An acidic protein surface poses a particular problem for a binder. Its carboxylates are well solvated by water, and covering them costs energy unless hydrogen bonds or opposite charges make up the loss. The site considered here, on the bacterial divalent-cation tolerance protein CutA, mixes such groups with aromatic rings, a proline and a few basic side chains, and a nanobody had to accommodate them all. Every structure and binding effect described below, however plausible, was computed rather than measured.

The target sequence was: MADAVLVLTTVADDEHAERLPRLLIEERLAACVNVYPSMISIYHWKGRIERDAERQVVIKTTRARLEKLERRLKESHPYELPEFLVLNTDGGSDAYLNWVDEETR

The starting nanobody was: QVQLVESGGGLVQAGGSLRLSCAASGITDEINWMGWYRQAPGKERELVAGINVKYGSTYYADSVKGRFTISRDNAKNTVYLQMNSLKPEDTAVYYCAAIIGRGRGNRYWGQGTQVTVSS

This is the structural model for those sequences.
Amino acid sequence: MADAVLVLTTVADDEHAERLPRLLIEERLAACVNVYPSMISIYHWKGRIERDAERQVVIKTTRARLEKLERRLKESHPYELPEFLVLNTDGGSDAYLNWVDEETR
Amino acid sequence: QVQLVESGGGLVQAGGSLRLSCAASGITDEINWMGWYRQAPGKERELVAGINVKYGSTYYADSVKGRFTISRDNAKNTVYLQMNSLKPEDTAVYYCAAIIGRGRGNRYWGQGTQVTVSS
Repeated sequence: MADAVLVLTTVADDEHAERLPRLLIEERLAACVNVYPSMISIYHWKGRIERDAERQVVIKTTRARLEKLERRLKESHPYELPEFLVLNTDGGSDAYLNWVDEETR
Repeated sequence: QVQLVESGGGLVQAGGSLRLSCAASGITDEINWMGWYRQAPGKERELVAGINVKYGSTYYADSVKGRFTISRDNAKNTVYLQMNSLKPEDTAVYYCAAIIGRGRGNRYWGQGTQVTVSS
């Protein structure tokens, strides 16, 4: 059974919100990438509180792909420090997990 | 102040080539990403090619893969778009864009340069 993980990243509310997910799917680094509607991000950056419009991106992949996924995302992402947070799954339906494994080979 | 200035547009016959240049000035932060967009009459602006400045990774729209090449001059804040095997459907105003600054950065646009490909 594949060790499925979710990876969180964010993008600006622009064309990169489609470009980056398509790239990950085309290179089989993810089985599915969800791009959520625009949101407000509030955060500290270099001594200031910033407010930006962003899109949350959820990447469904396997643990085996994580190293390559991180490298490829870092290389292709326009941000200086792109978000890359890994969430483990406690399981899933067999059919869905098999599909995730098949699409990330 | 950040300014992006495109050059190299013009009229060319189908099958020909053009090289676009985009010079960035007024830069006080790192450039994270640079790209070329185009907008044909009656259409939305589309990303044609992009380059991650730090890592050198490139992106191309499917419609231009194998024909267009984006590159950057390391000694200058200049990005180029070599456009080969041009087709009439490549006719558009081409815009340079850059994402500059720490964190997520800010996007800056050039004023555009016209490329017209005649059949």

Residues are numbered sequentially along each chain, without an antibody numbering scheme. Every edit was made in the binder, and each mutant was built on and compared with the baseline, the best design up to that point.

The first mutant combined N32K and Y55K, and predicted binding diminished. In CDR1, N32 had only grazed target P78 and E80, while Y55 in CDR2 had rested against target K74 and E75. Lysines near glutamates may look attractive, but this pair also gave up a broad ring and risked repulsion from target K74. The mutant could not be placed reliably on the target, so that explanation remained a guess.

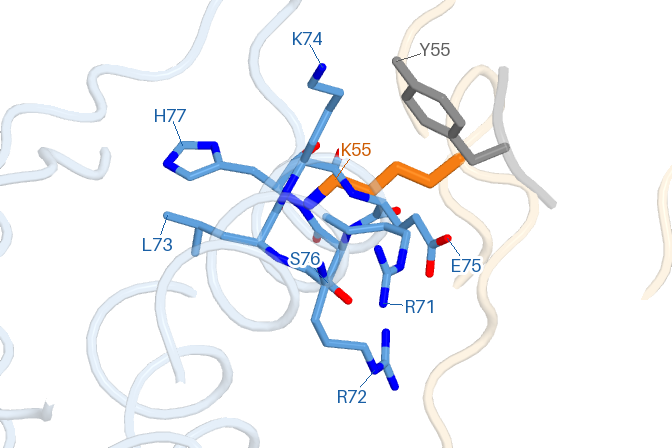
Y55K is shown near target K74 and E75, with the mutant laid onto the earlier pose, the old side chain in gray, the new one in orange and target residues in blue. Only one of the repeated predictions is pictured each time, with dashes for its possible hydrogen bonds; the text counts only contacts that most of the models share.

Following G103V and R104E in CDR3, computed affinity decreased. The backbone of G103 had hydrogen-bonded to target E80. R104 had formed a salt bridge with target E54 and a hydrogen bond to target Y43, and had also lain against target Y79. No dependable pose emerged, but reversing a charge beside a glutamate and restricting a flexible glycine could each have been costly.

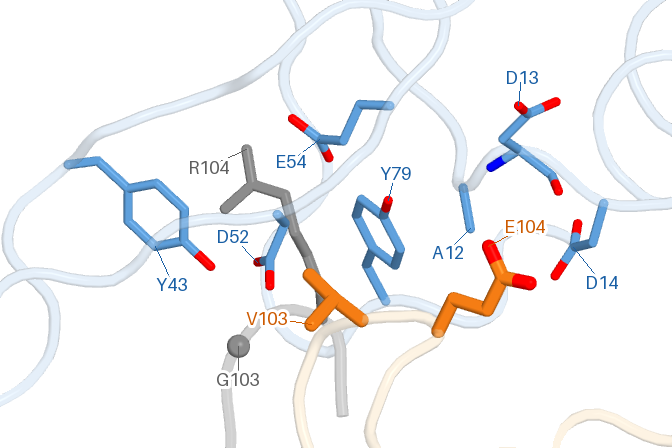
G103V and R104E are shown near target Y43, E54 and Y79, with the mutant laid onto the earlier pose.

Given R104L alone, modelled binding dropped. Leucine kept some of arginine's hydrocarbon bulk but had no means of making its polar bonds to target Y43 and E54. A greasy side chain may have suited this polar neighbourhood poorly, although the mutant's placement was too uncertain to confirm it.

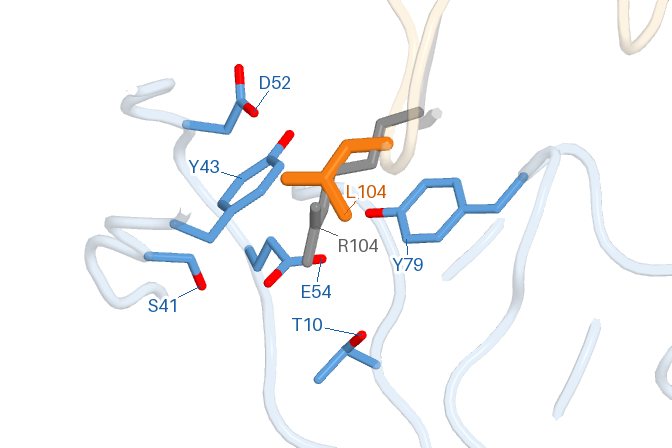
R104L is shown with target Y43, D52, E54 and Y79.

With Y55P and I99L in place, the binder was predicted to underperform the baseline. Proline removed the ring that had covered target K74 and E75, and would also have constrained the CDR2 backbone. Leucine moved the branch point of a CDR3 side chain that had leaned on target P78. There was no trustworthy model of the complex, and the two effects could not be separated.

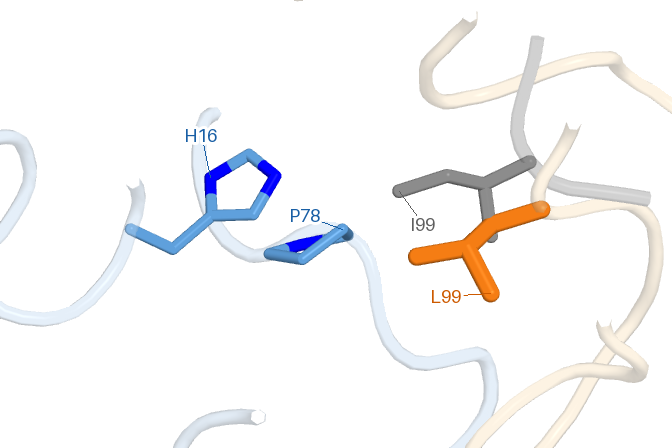
I99L is shown beside target H16 and P78.

Versus the baseline, the mutant carrying N52Q and Y55L was expected to bind worse. In CDR2, N52 had hydrogen-bonded to the target backbone at E75 and H77. Such bonds depend on precise reach, so glutamine's extra methylene may have spoiled them, while leucine offered target K74 and E75 less surface than tyrosine had. The new contacts could not be established.

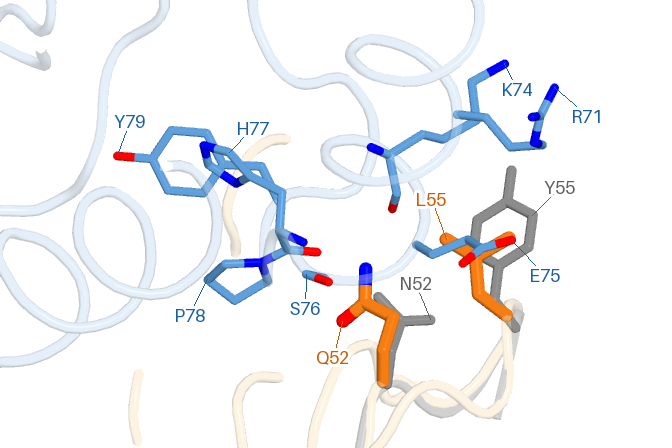
N52Q and Y55L are shown near target K74, E75 and H77, with the mutant laid onto the earlier pose.

The next mutant paired W33R with I99L, and predicted binding weakened. In CDR1, W33 had packed against target H16 and P78, sharing the proline with binder I99. Aromatic faces pair well with proline and histidine rings, and a flexible, charged arginine was probably a poor substitute. However, the pose was unresolved, and I99L may also have contributed.

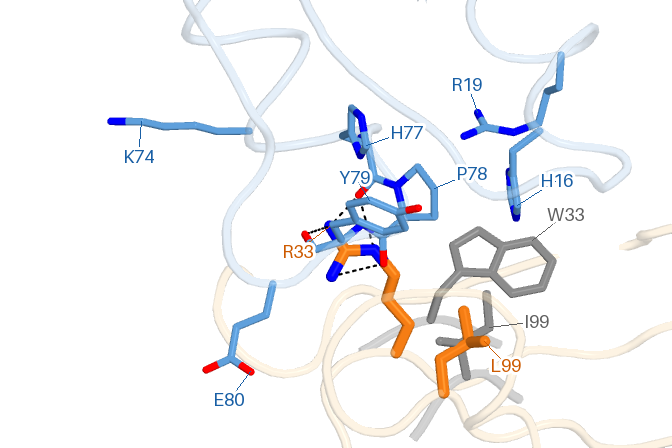
W33R and I99L are shown with target H16, R19 and P78.

Following R104S, computed affinity increased, and this mutant became the baseline. Serine gave up arginine's contacts with target Y43, E54 and Y79 and instead hydrogen-bonded to the backbone of target A53. The loop also rearranged: binder G101 took over from G103 in pairing with the backbone of target E80, and binder R102 came to lie against target Y43. Since leucine had fared worse here, simply removing arginine was not enough. A polar group able to bond to the target backbone may have supported a better arrangement of the loop, even at the price of a salt bridge.

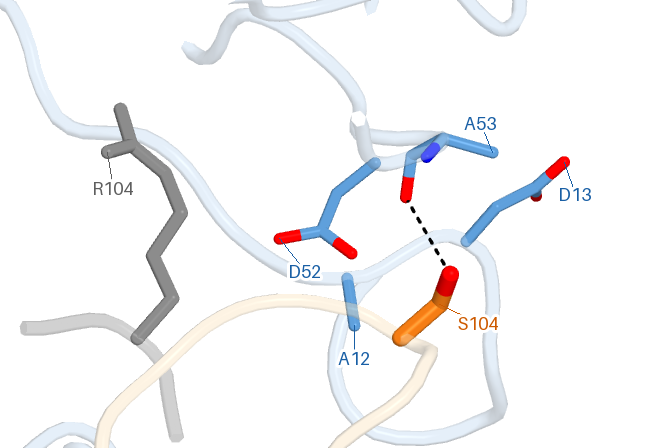
R104S is shown near target A12, D13, D52 and A53, with the old binder laid onto the new pose.

Given G101Y and R107K in CDR3, modelled binding rose, and both edits were carried forward. Y101 kept the backbone hydrogen bond to target E80 and laid its ring against target Y43 and W45, where glycine had offered no side chain. K107 preserved the salt bridges to target D14 and E15, though it lost arginine's packing on the aspartate. Meanwhile, target K46 switched its salt bridge from binder D29 to E30. The added aromatic packing seemed the likelier source of the gain, but neither edit was tested alone.

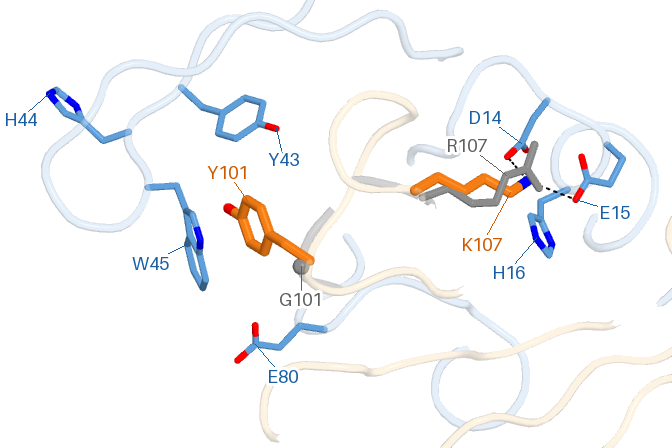
G101Y and R107K are shown with target D14, E15, Y43, W45 and E80.

With G103R and S104N in place, the binder was predicted to fall far short of the baseline. R103 gained a salt bridge to target E54 and packed against target Y43 and Y79, but glycine's backbone hydrogen bond to that last tyrosine disappeared. Position 104 made only glancing contact in both this baseline and the mutant. Elsewhere, binder Y101 lost its backbone bond to target E80, R102 left target Y43, and E30 parted from target K46. An appealing new salt bridge apparently could not repay the disruption around it.

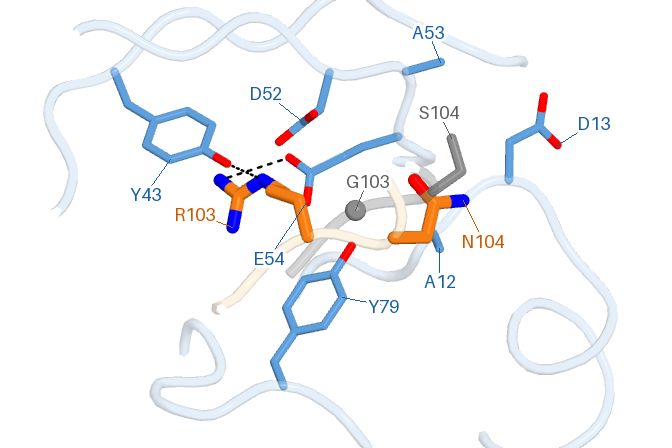
G103R and S104N are shown with target Y43, D52, E54 and Y79.

Versus the baseline, the mutant with Y59W and G105S was expected to bind better, and it became the new baseline. In CDR2, tryptophan lay against target R19 as tyrosine had, offering the arginine a larger aromatic face. In CDR3, S105 retained glycine's backbone hydrogen bond to target D52 and added another through its hydroxyl. Nearby, binder S104 bonded to the target backbone at D13 and A53, and Y101 settled against target E80. Either edit, or both, could have supplied the benefit.

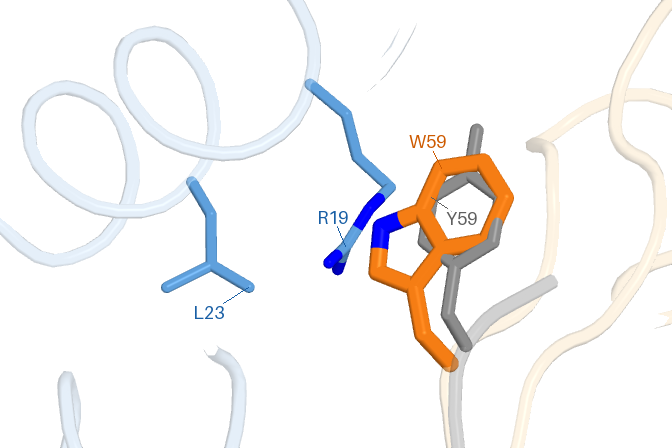
Y59W is shown beside target R19 and L23.

In mutant S57T, predicted binding was essentially preserved. At this CDR2 position, serine and threonine both rested against target E75, and the extra methyl group found no new partner. With nothing gained, the baseline kept its serine.

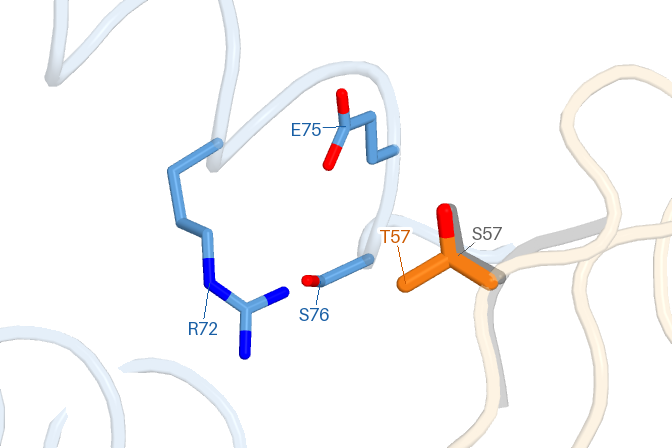
S57T is shown with target R72, E75 and S76.

Following W59Y and Y101G, computed affinity decreased. Both edits restored starting residues. Y59 still contacted target R19, and G101 still paired with the backbone of target E80, but the ring's packing against target Y43, W45 and E80 was gone. Binder N32 also lost its hydrogen bonds to the target backbone at P78 and Y79. This suggested that Y101 helped to seat CDR1 as well, although the smaller ring at position 59 may have shared the blame.

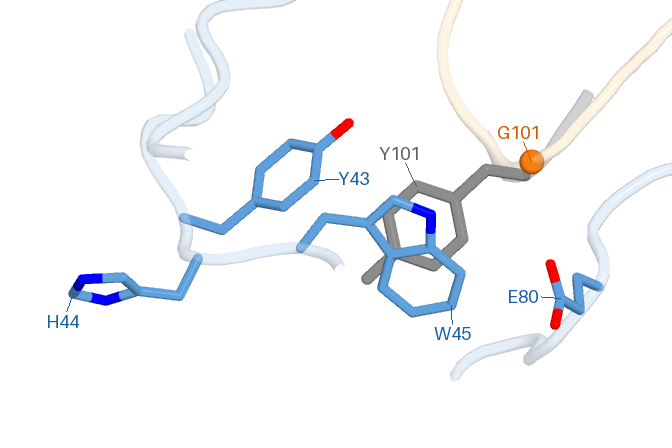
Y101G is shown with target Y43, H44, W45 and E80.

Given I100L, modelled binding dropped. I100 had made no lasting contact with the target, and leucine merely brushed target E80, so direct contacts explained little. Further along the loop, however, S104 lost its bonds to the target backbone at D13 and A53. Isoleucine, which branches close to the main chain, may have helped to hold CDR3 in shape.

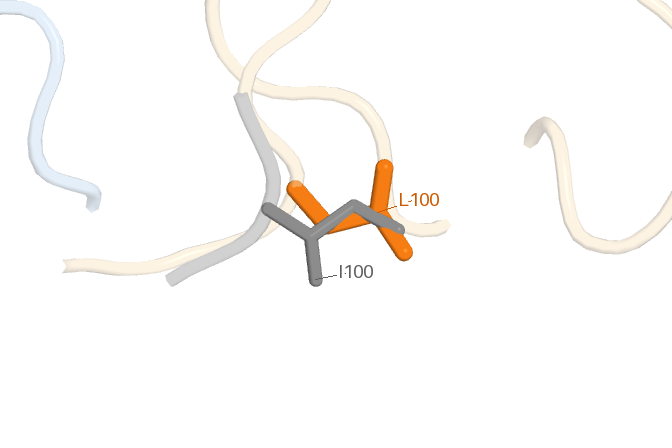
I100L is shown with no target residue close enough to be drawn.

With S57T and S104K in place, the binder was predicted to roughly match the baseline, and neither edit was kept. T57 again sat against target E75. K104 lost serine's bond to the backbone of target A53, but it maintained hydrogen bonds with target D13 and D52 and added packing on the former. Since S57T alone had changed little, lysine seemed an approximately even trade, which implied that position 104 did not have to be small.

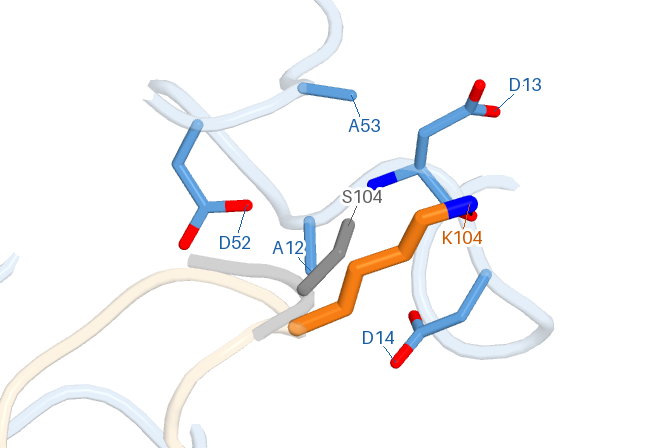
S104K is shown with target D13, D14, D52 and A53.

Versus the baseline, mutant I99E was expected to bind worse. Glutamate traded isoleucine's packing on target P78 for packing and a hydrogen bond with target H16, but it brought a negative charge close to target D14 and E15. The binder shifted on the target: Y101 lost its contact with target Y43 and its backbone bond to target E80, and E30 lost its salt bridge to target K46. Repulsion and the missing hydrophobic contact probably outweighed the new bond.

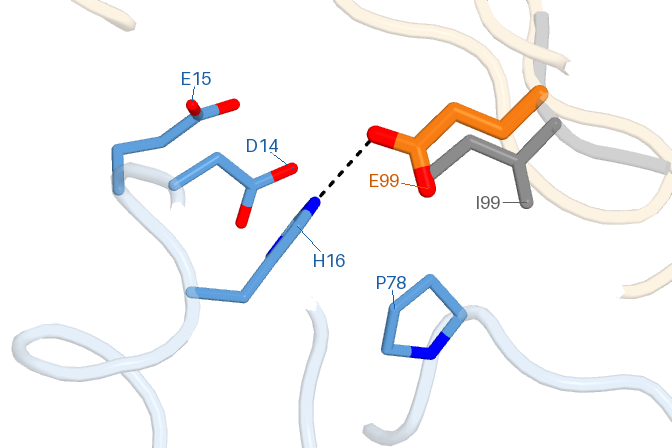
I99E is shown with target D14, E15, H16 and P78.

Another mutant combined Y101G and S104R, and predicted binding diminished. Glycine again gave up the packing against target Y43, W45 and E80, and binder N32 again lost its bonds to the target backbone. Arginine only skimmed target A12, D13, D52 and A53, making neither serine's hydrogen bonds nor its own original salt bridge. Either loss could have mattered, and restoring a residue did not restore its contacts once the surrounding loop had changed.

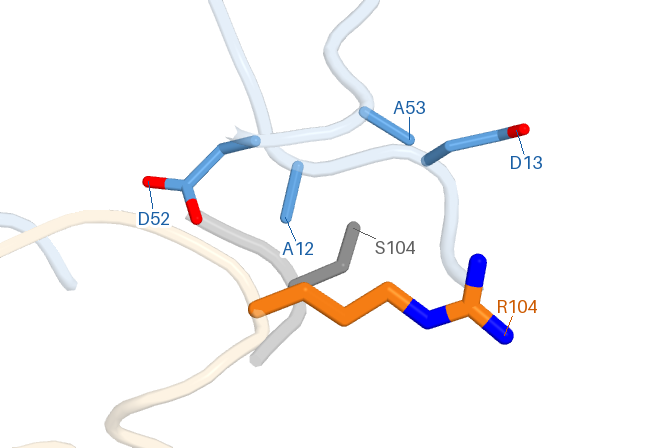
S104R is shown with target A12, D13, D52 and A53.

Following N32W and I99K, computed affinity decreased sharply. N32 had hydrogen-bonded to the target backbone at P78 and Y79 while nestling against target Y79 and E80, a fit that bulky tryptophan was unlikely to reproduce. Lysine put a charge where isoleucine had met the nonpolar ring of target P78. Both edits may therefore have disturbed the hold on the same target loop, but no reliable pose was available to show it.

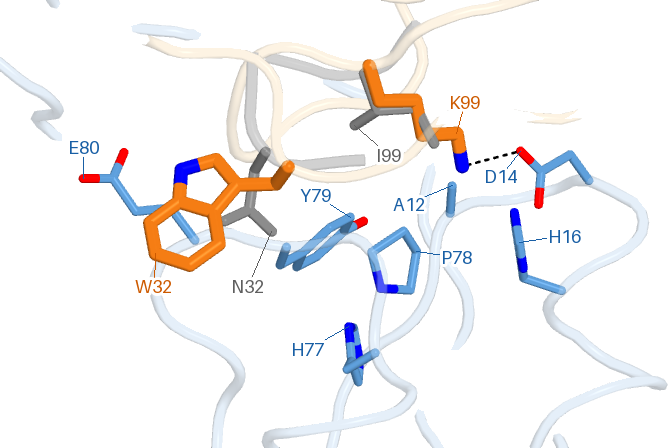
N32W and I99K are shown with target H16, P78, Y79 and E80.

The best design overall carried Y59W, G101Y, R104S, G105S and R107K. It was predicted to bind far better than the starting nanobody, and its interface was modelled with confidence.

Its sequence was: QVQLVESGGGLVQAGGSLRLSCAASGITDEINWMGWYRQAPGKERELVAGINVKYGSTWYADSVKGRFTISRDNAKNTVYLQMNSLKPEDTAVYYCAAIIYRGSSNKYWGQGTQVTVSS

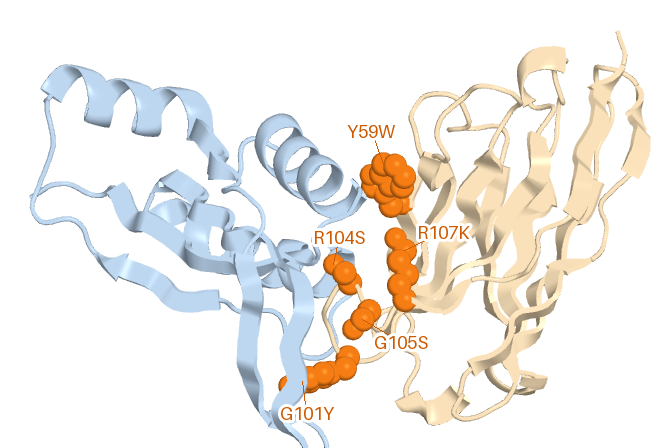
The whole final complex is shown with the target in pale blue, the binder in pale orange and the side chains that differ from the start as orange spheres.

Taken together, the predictions favored a binder that gripped the target loop from H77 to E80, with short amides at N32 and N52 bonding to its backbone and nonpolar W33 and I99 against its proline. They favored aromatic rings around that core: Y101 on target Y43 and W45, W59 on target R19, and Y55 on target K74 and E75. In CDR3, they favored isoleucine at 100, glycine at 103 and hydrogen-bonding side chains at 104 and 105, with serine serving at both and lysine tolerated at 104. Complementary charges completed the modelled interface, pairing binder E30 with target K46, R102 with target E54, and K107 with target D14 and E15, while framework Y37 and L47 also met target E15.

The predictions argued against an acid at 99, leucine at 100 or 104, and a return to arginine at 104. With less certainty, because those edits came in pairs, they also argued against bulk at 32 or 103, a longer amide at 52 and removing the interface's aromatic rings. Acidic as this site was, they did not favor adding positive charge at the expense of close packing and backbone hydrogen bonds.